Mutating a minibinder against a CopG family protein

The target, a CopG family ribbon-helix-helix protein from Gammaproteobacteria, presents a helical surface where methionine, valine and leucine lie among charged and polar side chains. A binder has to cover the nonpolar atoms without depriving the nearby charges of water or partners.

Target sequence: MGHPKDWKYLRLKIDEDLIEQIDNIANTRGEQKADVVGETVDHLVQSRADGSASKRYFSSPESAAYKGIWIKPETYKTVCMLSDTDDQNPSRVIYTAIVRFLEDPSAK

Starting binder sequence: SLQEIREELLDLATKFAMSEAKGATLEEAEEKVRKDRPYIMRFISRLFGRRFSPEEVKSFFALFFDFLLEKVKEEVSQ

This is the structural model for those sequences.
Amino acid sequence: MGHPKDWKYLRLKIDEDLIEQIDNIANTRGEQKADVVGETVDHLVQSRADGSASKRYFSSPESAAYKGIWIKPETYKTVCMLSDTDDQNPSRVIYTAIVRFLEDPSAK
Amino acid sequence: SLQEIREELLDLATKFAMSEAKGATLEEAEEKVRKDRPYIMRFISRLFGRRFSPEEVKSFFALFFDFLLEKVKEEVSQ
């Protein structure tokens, strides 16, 4: 199946294992992968409300391949707002959002 | 403090305005800001909603949005 025309296509350097975990969560919840990615980004924004939460961003491994992902427009807006807020590029924001979400057992 | 929150909102508005005004006329930039209003409200609400009451967050959003429109006008005129 296709996707709505206004979604954003991004190439994200990311571990295959992390993408598979996102796919598994989407399948378990009966949601689209794009919905789960949106939840990871929302989770990252909310984590900044905790005064003790680190603003540290992660870099993907140099050996990781680029994966194409479709991003909902509202998710992309939030990514750009975080990018501006934290002075980090959008790909790093998304990567970090996914890592942080998967590390947090209460988020799943 | 409330003064620190005001300064944070102004700093964020300056950053967002640079992005919203990039390559745009004033009318285009203002339209982008108005179309983005629900996303901006969601972002501000998530950023402050655990620390502040809904009424305080509403006030922060209103102040932020005013700052953003003013900063967009400044960015386009430069």
């Amino acid at each position: 199946m296709g996707h709505p025309k206004d979604w954003k296509y991004l190439r994200l350097k990311i571990d295959e294992d992390l993408i598979e975990q996102i796919d598994n969560i989407a399948n378990t919840r009966g949601e689209q992968k794009a919905d789960v990615v949106g939840e990871t980004v929302d989770h990252l924004v909310q984590s900044r409300a905790d005064g003790s939460a680190s603003k540290r961003y992660f870099s993907s491994p140099e050996s990781a391949a680029y994966k194409g992902i479709w991003i909902k427009p509202e998710t992309y807006k939030t990514v750009c707002m975080l990018s501006d807020t934290d002075d980090q590029n959008p790909s790093r924001v998304i990567y970090t959002a996914i890592v942080r979400f998967l590390e947090d057992p209460s988020a799943k | 403090s409330l003064q620190e929150i005001r300064e944070e909102l102004l700093d964020l508005a300056t950053k967002f305005a640079m992005s919203e005004a990039k390559g745009a006329t004033l009318e285009e930039a203002e339209e982008k800001v108005r179309k983005d209003r629900p996303y901006i409200m969601r972002f501000i609400s998530r950023l402050f909603g655990r620390r502040f009451s809904p009424e305080e967050v509403k006030s922060f959003f209103a102040l932020f949005f005013d700052f953003l429109l003013e900063k967009v006008k400044e960015e386009v005129s430069q």

The 78-residue binder meets this surface with two helices. From helix 1, L12 rests on target T85, and F16 on target M81 and D84. From helix 2, F43 covers target V45, M81 and L82, flanked by salt bridges to target K77 and D42.

All structures and outcomes here are computed, not measured, with each effect judged by comparing predicted interfaces. Every trial modifies the parent sequence, meaning the best design so far, and is compared with it.

Trial 1, F43D, is predicted to destabilize the complex. The binder's phenylalanine lies against target V45, M81 and L82, and with aspartate in its place the binder cannot be positioned reliably. A short, charged side chain probably leaves this patch uncovered and finds nothing there to replace the water it would have to shed.

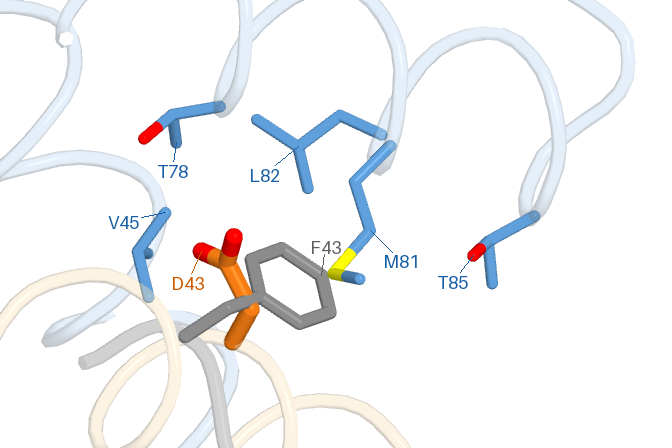
F43D beside target V45, M81 and L82, with the old side chain in gray, the new one in orange and target residues in blue. Each close-up shows one of several predicted models, with close polar atoms joined by dashes; some don't hold up in repeat predictions, and the text doesn't count them.

In trial 2, L12T/F43L, computed binding goes down. Both the side chain on target T85 and the one on the nonpolar patch become smaller, and no dependable binding geometry emerges. Leucine is hydrophobic but may cover less than a ring does, although either mutation could be responsible.

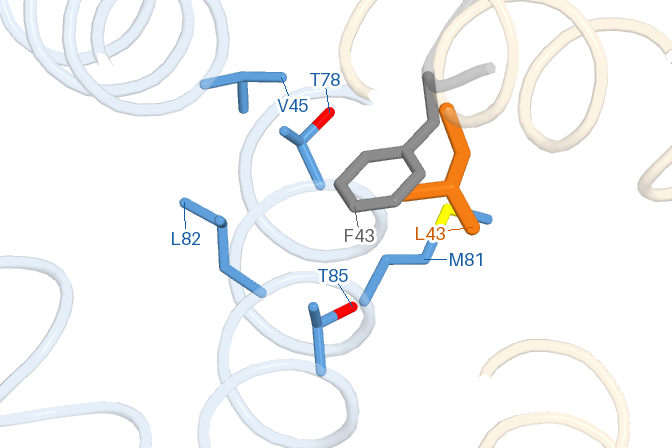
F43L, overlaid on the parent's pose, near target V45, M81 and L82.

Trial 3 combines D36Y/R46Q and is predicted to be harmful. In the parent sequence, these helix 2 residues form salt bridges with target K77 and D42, respectively. Neutral replacements give up both charge pairs, a plausible cost, but the variant's placement is too uncertain to show new contacts.

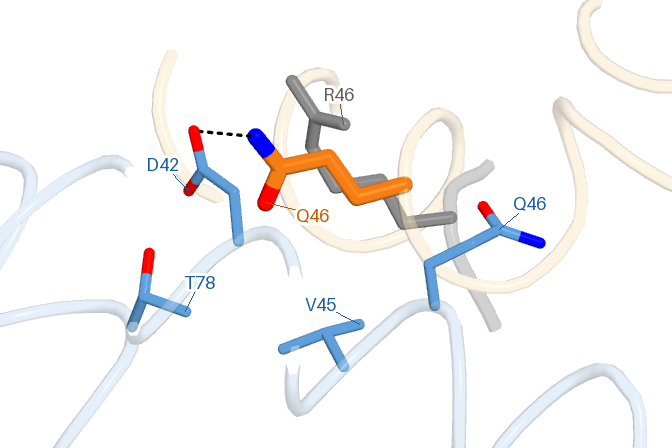
R46Q with target D42, V45, Q46 and T78.

With I40M in trial 4, computed binding falls. Binder I40, on helix 2, only grazes target M81, and the methionine variant has no convincing docked arrangement. The contacts do not explain this result.

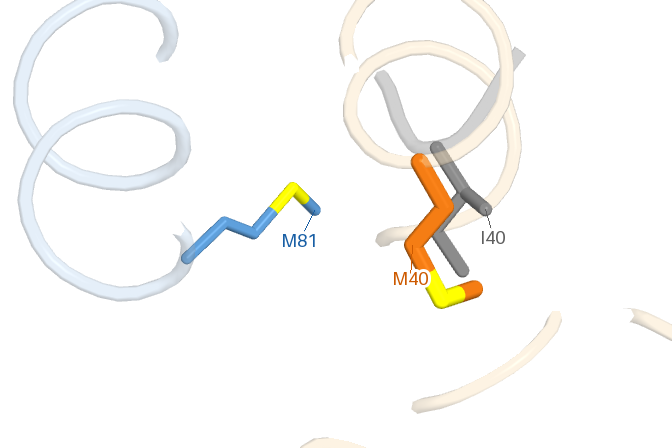
I40M, overlaid on the parent's pose, beside target M81.

Trial 5, R42L, is predicted to destabilize the complex. The binder's arginine pairs with target D42, which leucine cannot do, and the modelled docking becomes unreliable. This suggests that the positive charge is useful at this point on helix 2.

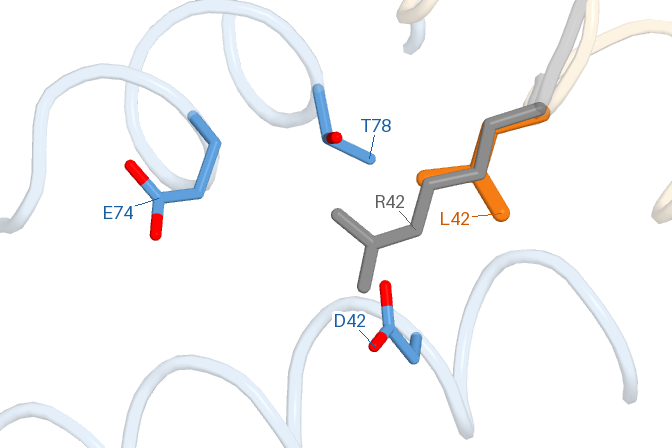
R42L, overlaid on the parent's pose, with target D42, E74 and T78.

The pair in trial 6, F16Y/L47I, is predicted to be harmful. Binder F16 lies against target M81 and D84, while binder L47 brushes target V45, R48 and A49. An added hydroxyl and a shifted branch look conservative, yet the variant finds no clear orientation. Either change in shape might disturb the fit.

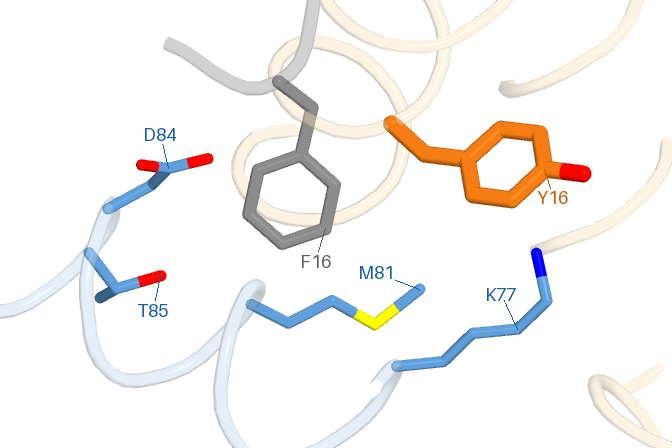
F16Y among target K77, M81, D84 and T85.

Trial 7 makes F16A/R50Y, and computed binding drops. Alanine removes the ring that covers target M81 and D84, and tyrosine replaces an arginine resting on target A49. Lost packing is a reasonable guess, but there is no trustworthy structure to check it against. The starting design remains the parent sequence.

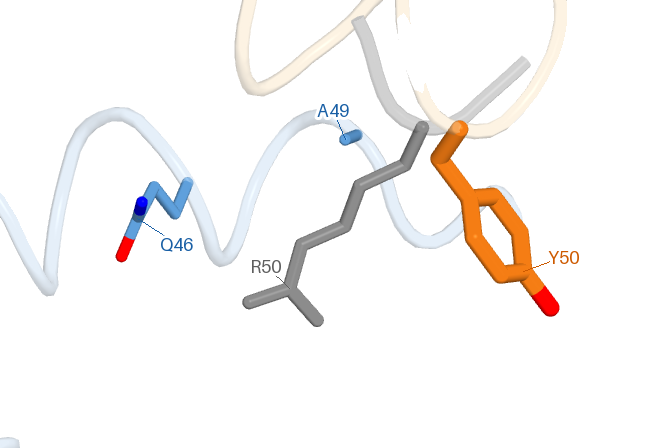
R50Y, overlaid on the parent's pose, near target Q46 and A49.

Trial 8, S19R, is predicted to stabilize the complex greatly. The serine on helix 1 hardly reaches target D84, whereas arginine lies against target C80 and D84 and forms a salt bridge with the latter. Binder K15 also settles against that aspartate. The likely benefit is a positive charge on a side chain long enough to meet the acid. S19R joins the parent sequence.

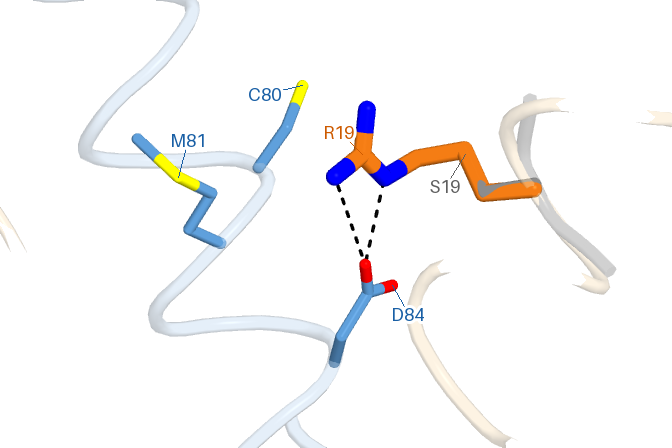
S19R with target C80, M81 and D84.

In trial 9, T14S/F16I lowers computed binding. Binder position 14 has no lasting contact in either form, while isoleucine at 16 only skims target M81 and D84. Neighboring contacts rearrange: binder L12 moves from target T85 to D84, and binder F43 trades target V45 for T78. Loss of the ring is the likelier cause, though it is not tested alone.

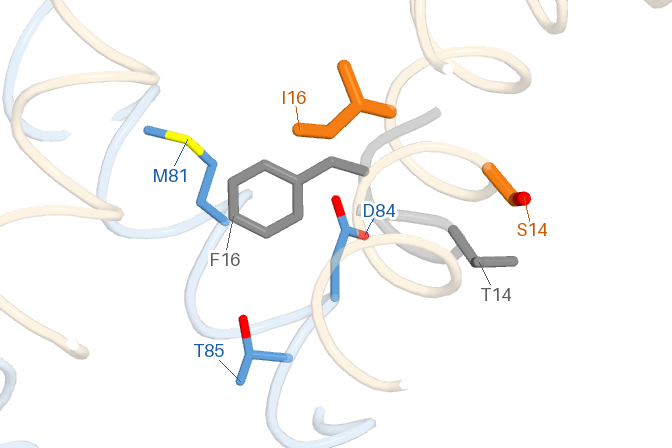
T14S/F16I with target M81, D84 and T85.

Trial 10, L12Y, is predicted to be very harmful. The binder's leucine sits against target T85, and with tyrosine the complex loses its well-defined arrangement. A large, rigid ring may not fit at this part of helix 1.

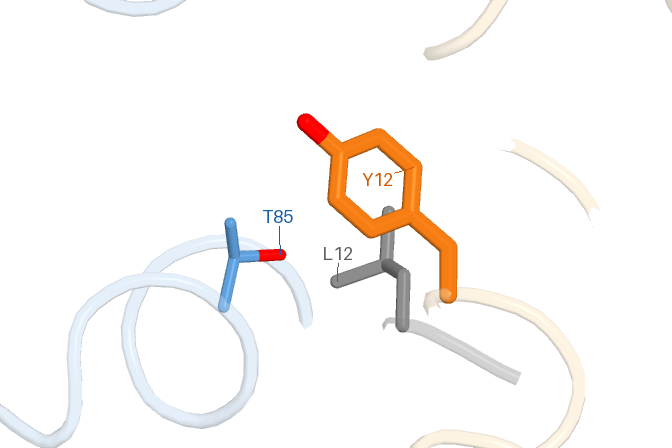
L12Y next to target T85.

With R19Q in trial 11, computed binding goes down sharply. Glutamine can donate hydrogen bonds, but it is shorter and neutral, so it cannot keep the salt bridge to target D84, and the binder's position becomes uncertain. Arginine outperforms both serine and glutamine here, which points to charge and reach over polarity alone.

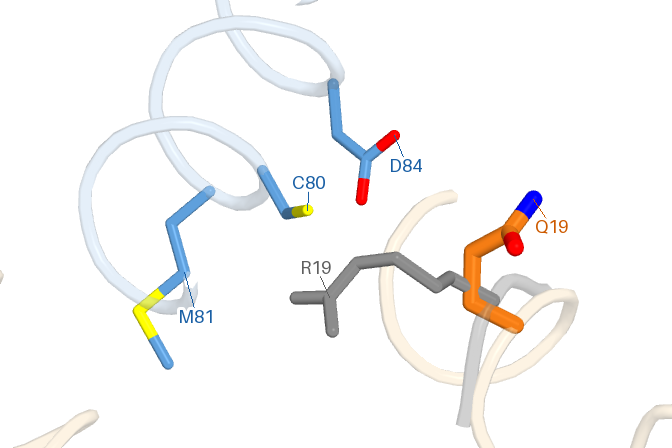
R19Q with target C80, M81 and D84.

Trial 12, R51H, is predicted to destabilize the complex. This helix 2 arginine leans on target A49, while histidine makes only glancing contact with target A49 and D50. The longer side chain probably supplies packing that the compact ring cannot.

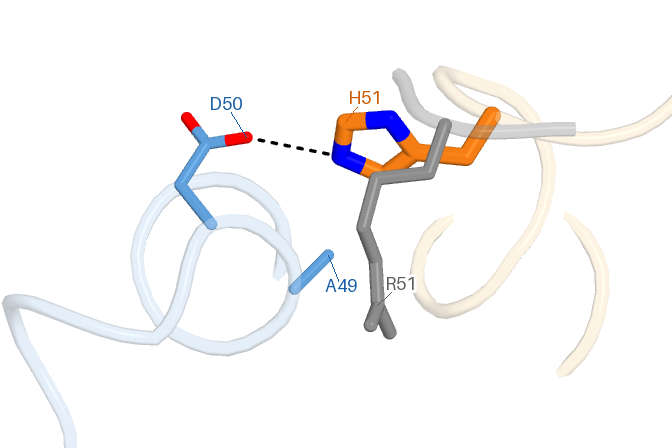
R51H near target A49 and D50.

D36W, in trial 13, is predicted to be harmful. Tryptophan spreads across target K77, C80 and M81 but gives up the salt bridge to K77. Although binder K15 and I40 gain contacts, binder L12 comes away from target T85, and binder F16 from target M81 and D84. The added bulk appears to come at the expense of better interactions.

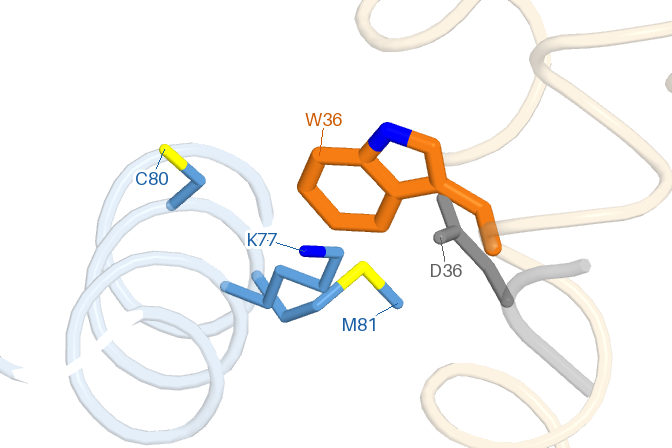
D36W against target K77, C80 and M81.

Trial 14 introduces R46L, and computed binding goes up by a large margin. The arginine contacts target D42 and V45, forming a salt bridge with D42. Leucine loses that bridge but lies against target D42, V45 and Q46. Elsewhere, binder R42 gains a salt bridge to target E74 and binder K15 a hydrogen bond to the backbone of target T85, while binder R19 leaves target C80. Leucine plausibly suits the nearby valine, and the lost charge may be dispensable because binder R42 also serves target D42. R46L is carried forward with S19R.

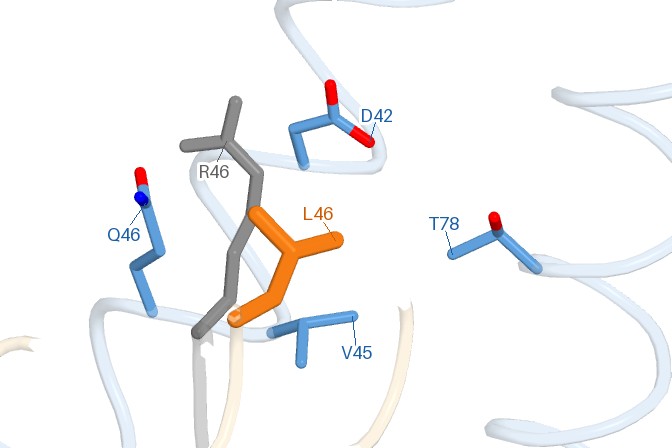
R46L with target D42, V45, Q46 and T78.

Trial 15, K15N, is predicted to destabilize the complex severely. The helix 1 lysine runs along target D84 and hydrogen bonds to the backbone of target T85, whereas asparagine scarcely meets either, probably because it is too short. On the other helix, binder R42 also loses its bridge to target E74.

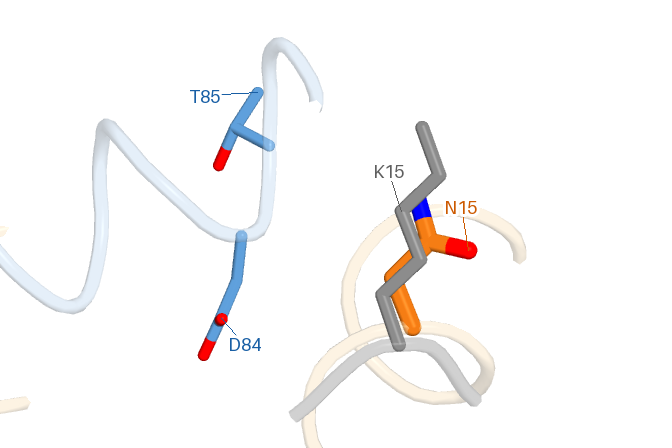
K15N beside target D84 and T85.

In trial 16, F43M sends computed binding steeply down. Methionine is nonpolar, like the ring it replaces on target V45, M81 and L82, yet no reliable complex is modelled. Hydrophobicity alone seems insufficient, and the patch probably favors the broad, rigid face of phenylalanine.

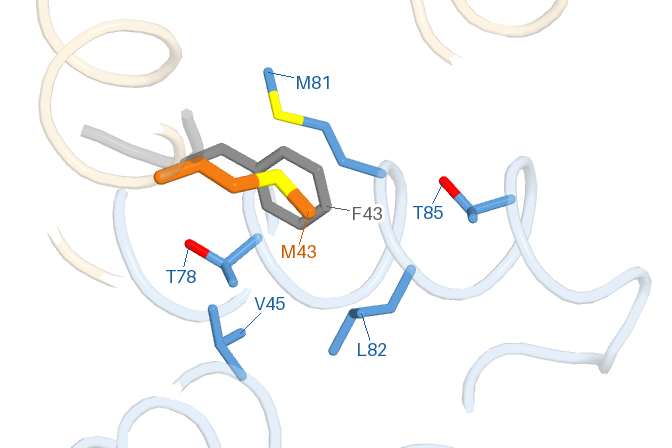
F43M with target V45, M81 and L82.

Trial 17, L12I/E20Y, is predicted to be helpful. Isoleucine keeps the contact with target T85. Tyrosine lightly touches target M81, where the helix 1 glutamate had no stable contact, and binder I40 now rests on that methionine too. Better coverage of target M81 could explain the gain, but the credit cannot be assigned to either mutation. Both enter the parent sequence.

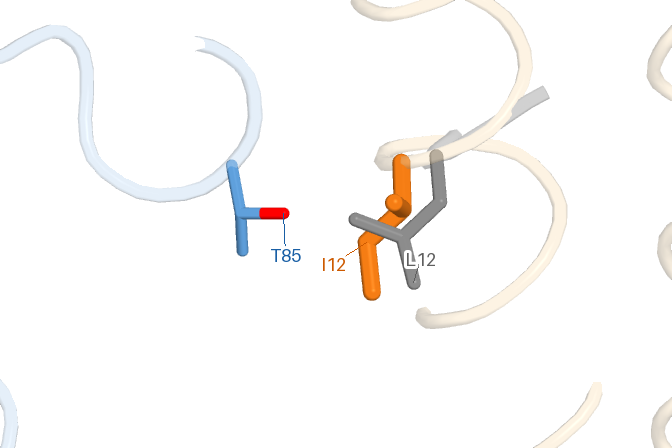
L12I next to target T85.

Trial 18 pairs D36V/F43M and is predicted to be highly harmful. It removes the salt bridge to target K77 along with the ring on the nonpolar patch, leaving the binding mode unresolved. F43M is very costly alone in trial 16, so this result says little about the valine.

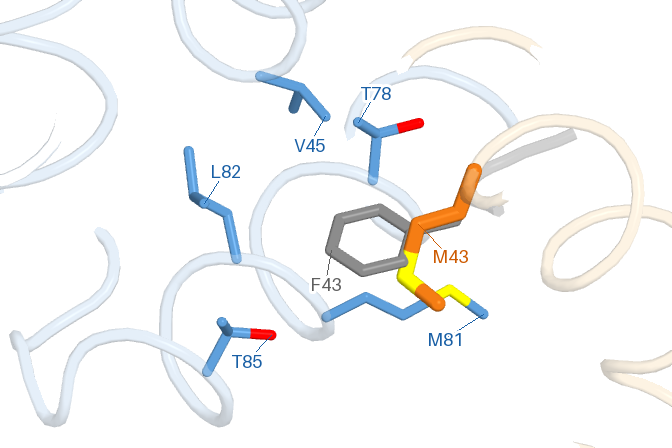
F43M, overlaid on the parent's pose, near target V45, M81 and L82.

Trial 19, E8Q/I40V, is predicted to be harmless, with computed binding about unchanged. Glutamine on helix 1 drops a salt bridge to target R48, and valine keeps only faint contact with target M81. Unless the mutations offset each other, these interactions seem to add little. With no gain, the parent sequence is retained.

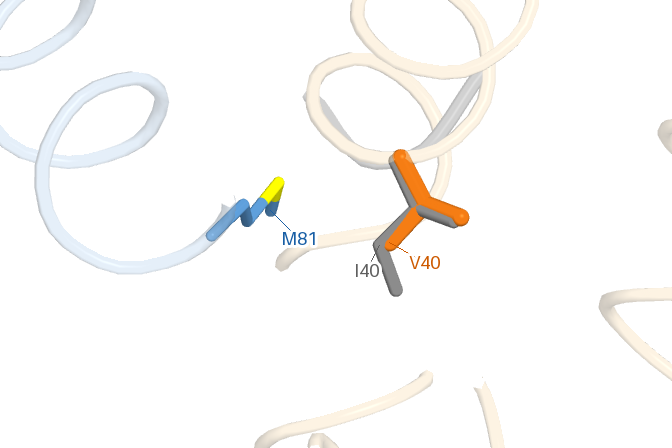
I40V beside target M81.

The best design overall is that of trial 17, which carries L12I/S19R/E20Y/R46L. Its interface is modelled with confidence, and its computed binding is far better than that of the start.

Final binder sequence: SLQEIREELLDIATKFAMRYAKGATLEEAEEKVRKDRPYIMRFISLLFGRRFSPEEVKSFFALFFDFLLEKVKEEVSQ

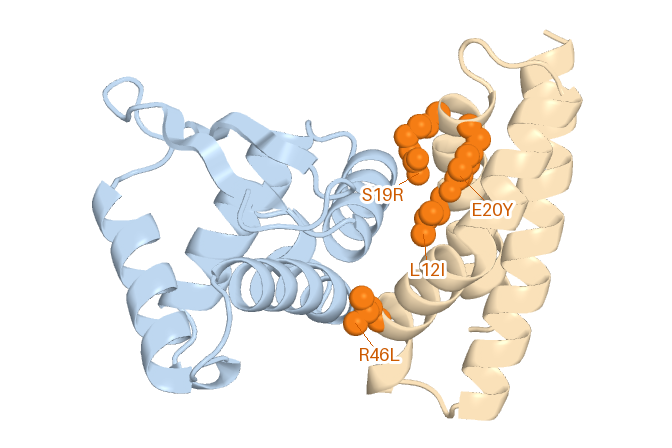
The whole final complex, with the target in pale blue, the binder in pale orange and the side chains that differ from the start as orange spheres.

Against this target, the predictions favor a closely fitted nonpolar center. Binder position 43 calls for phenylalanine over target V45, M81 and L82, and position 46 does much better with leucine than with arginine beside target V45. Phenylalanine also appears preferable at binder position 16, although it is only ever changed alongside another residue. Leucine or isoleucine suits binder position 12, against target T85, with isoleucine favored in combination with tyrosine at 20.

Around that center, the predictions favor charged side chains that reach their partners: binder R19 and K15 at target D84 and T85, binder R42 at target D42 and E74, and probably binder D36 at target K77. They argue against shortening and neutralizing binder positions 15, 19, 42 or 51, putting bulky rings at 12 or 36, and replacing the ring at 43, even with another nonpolar side chain.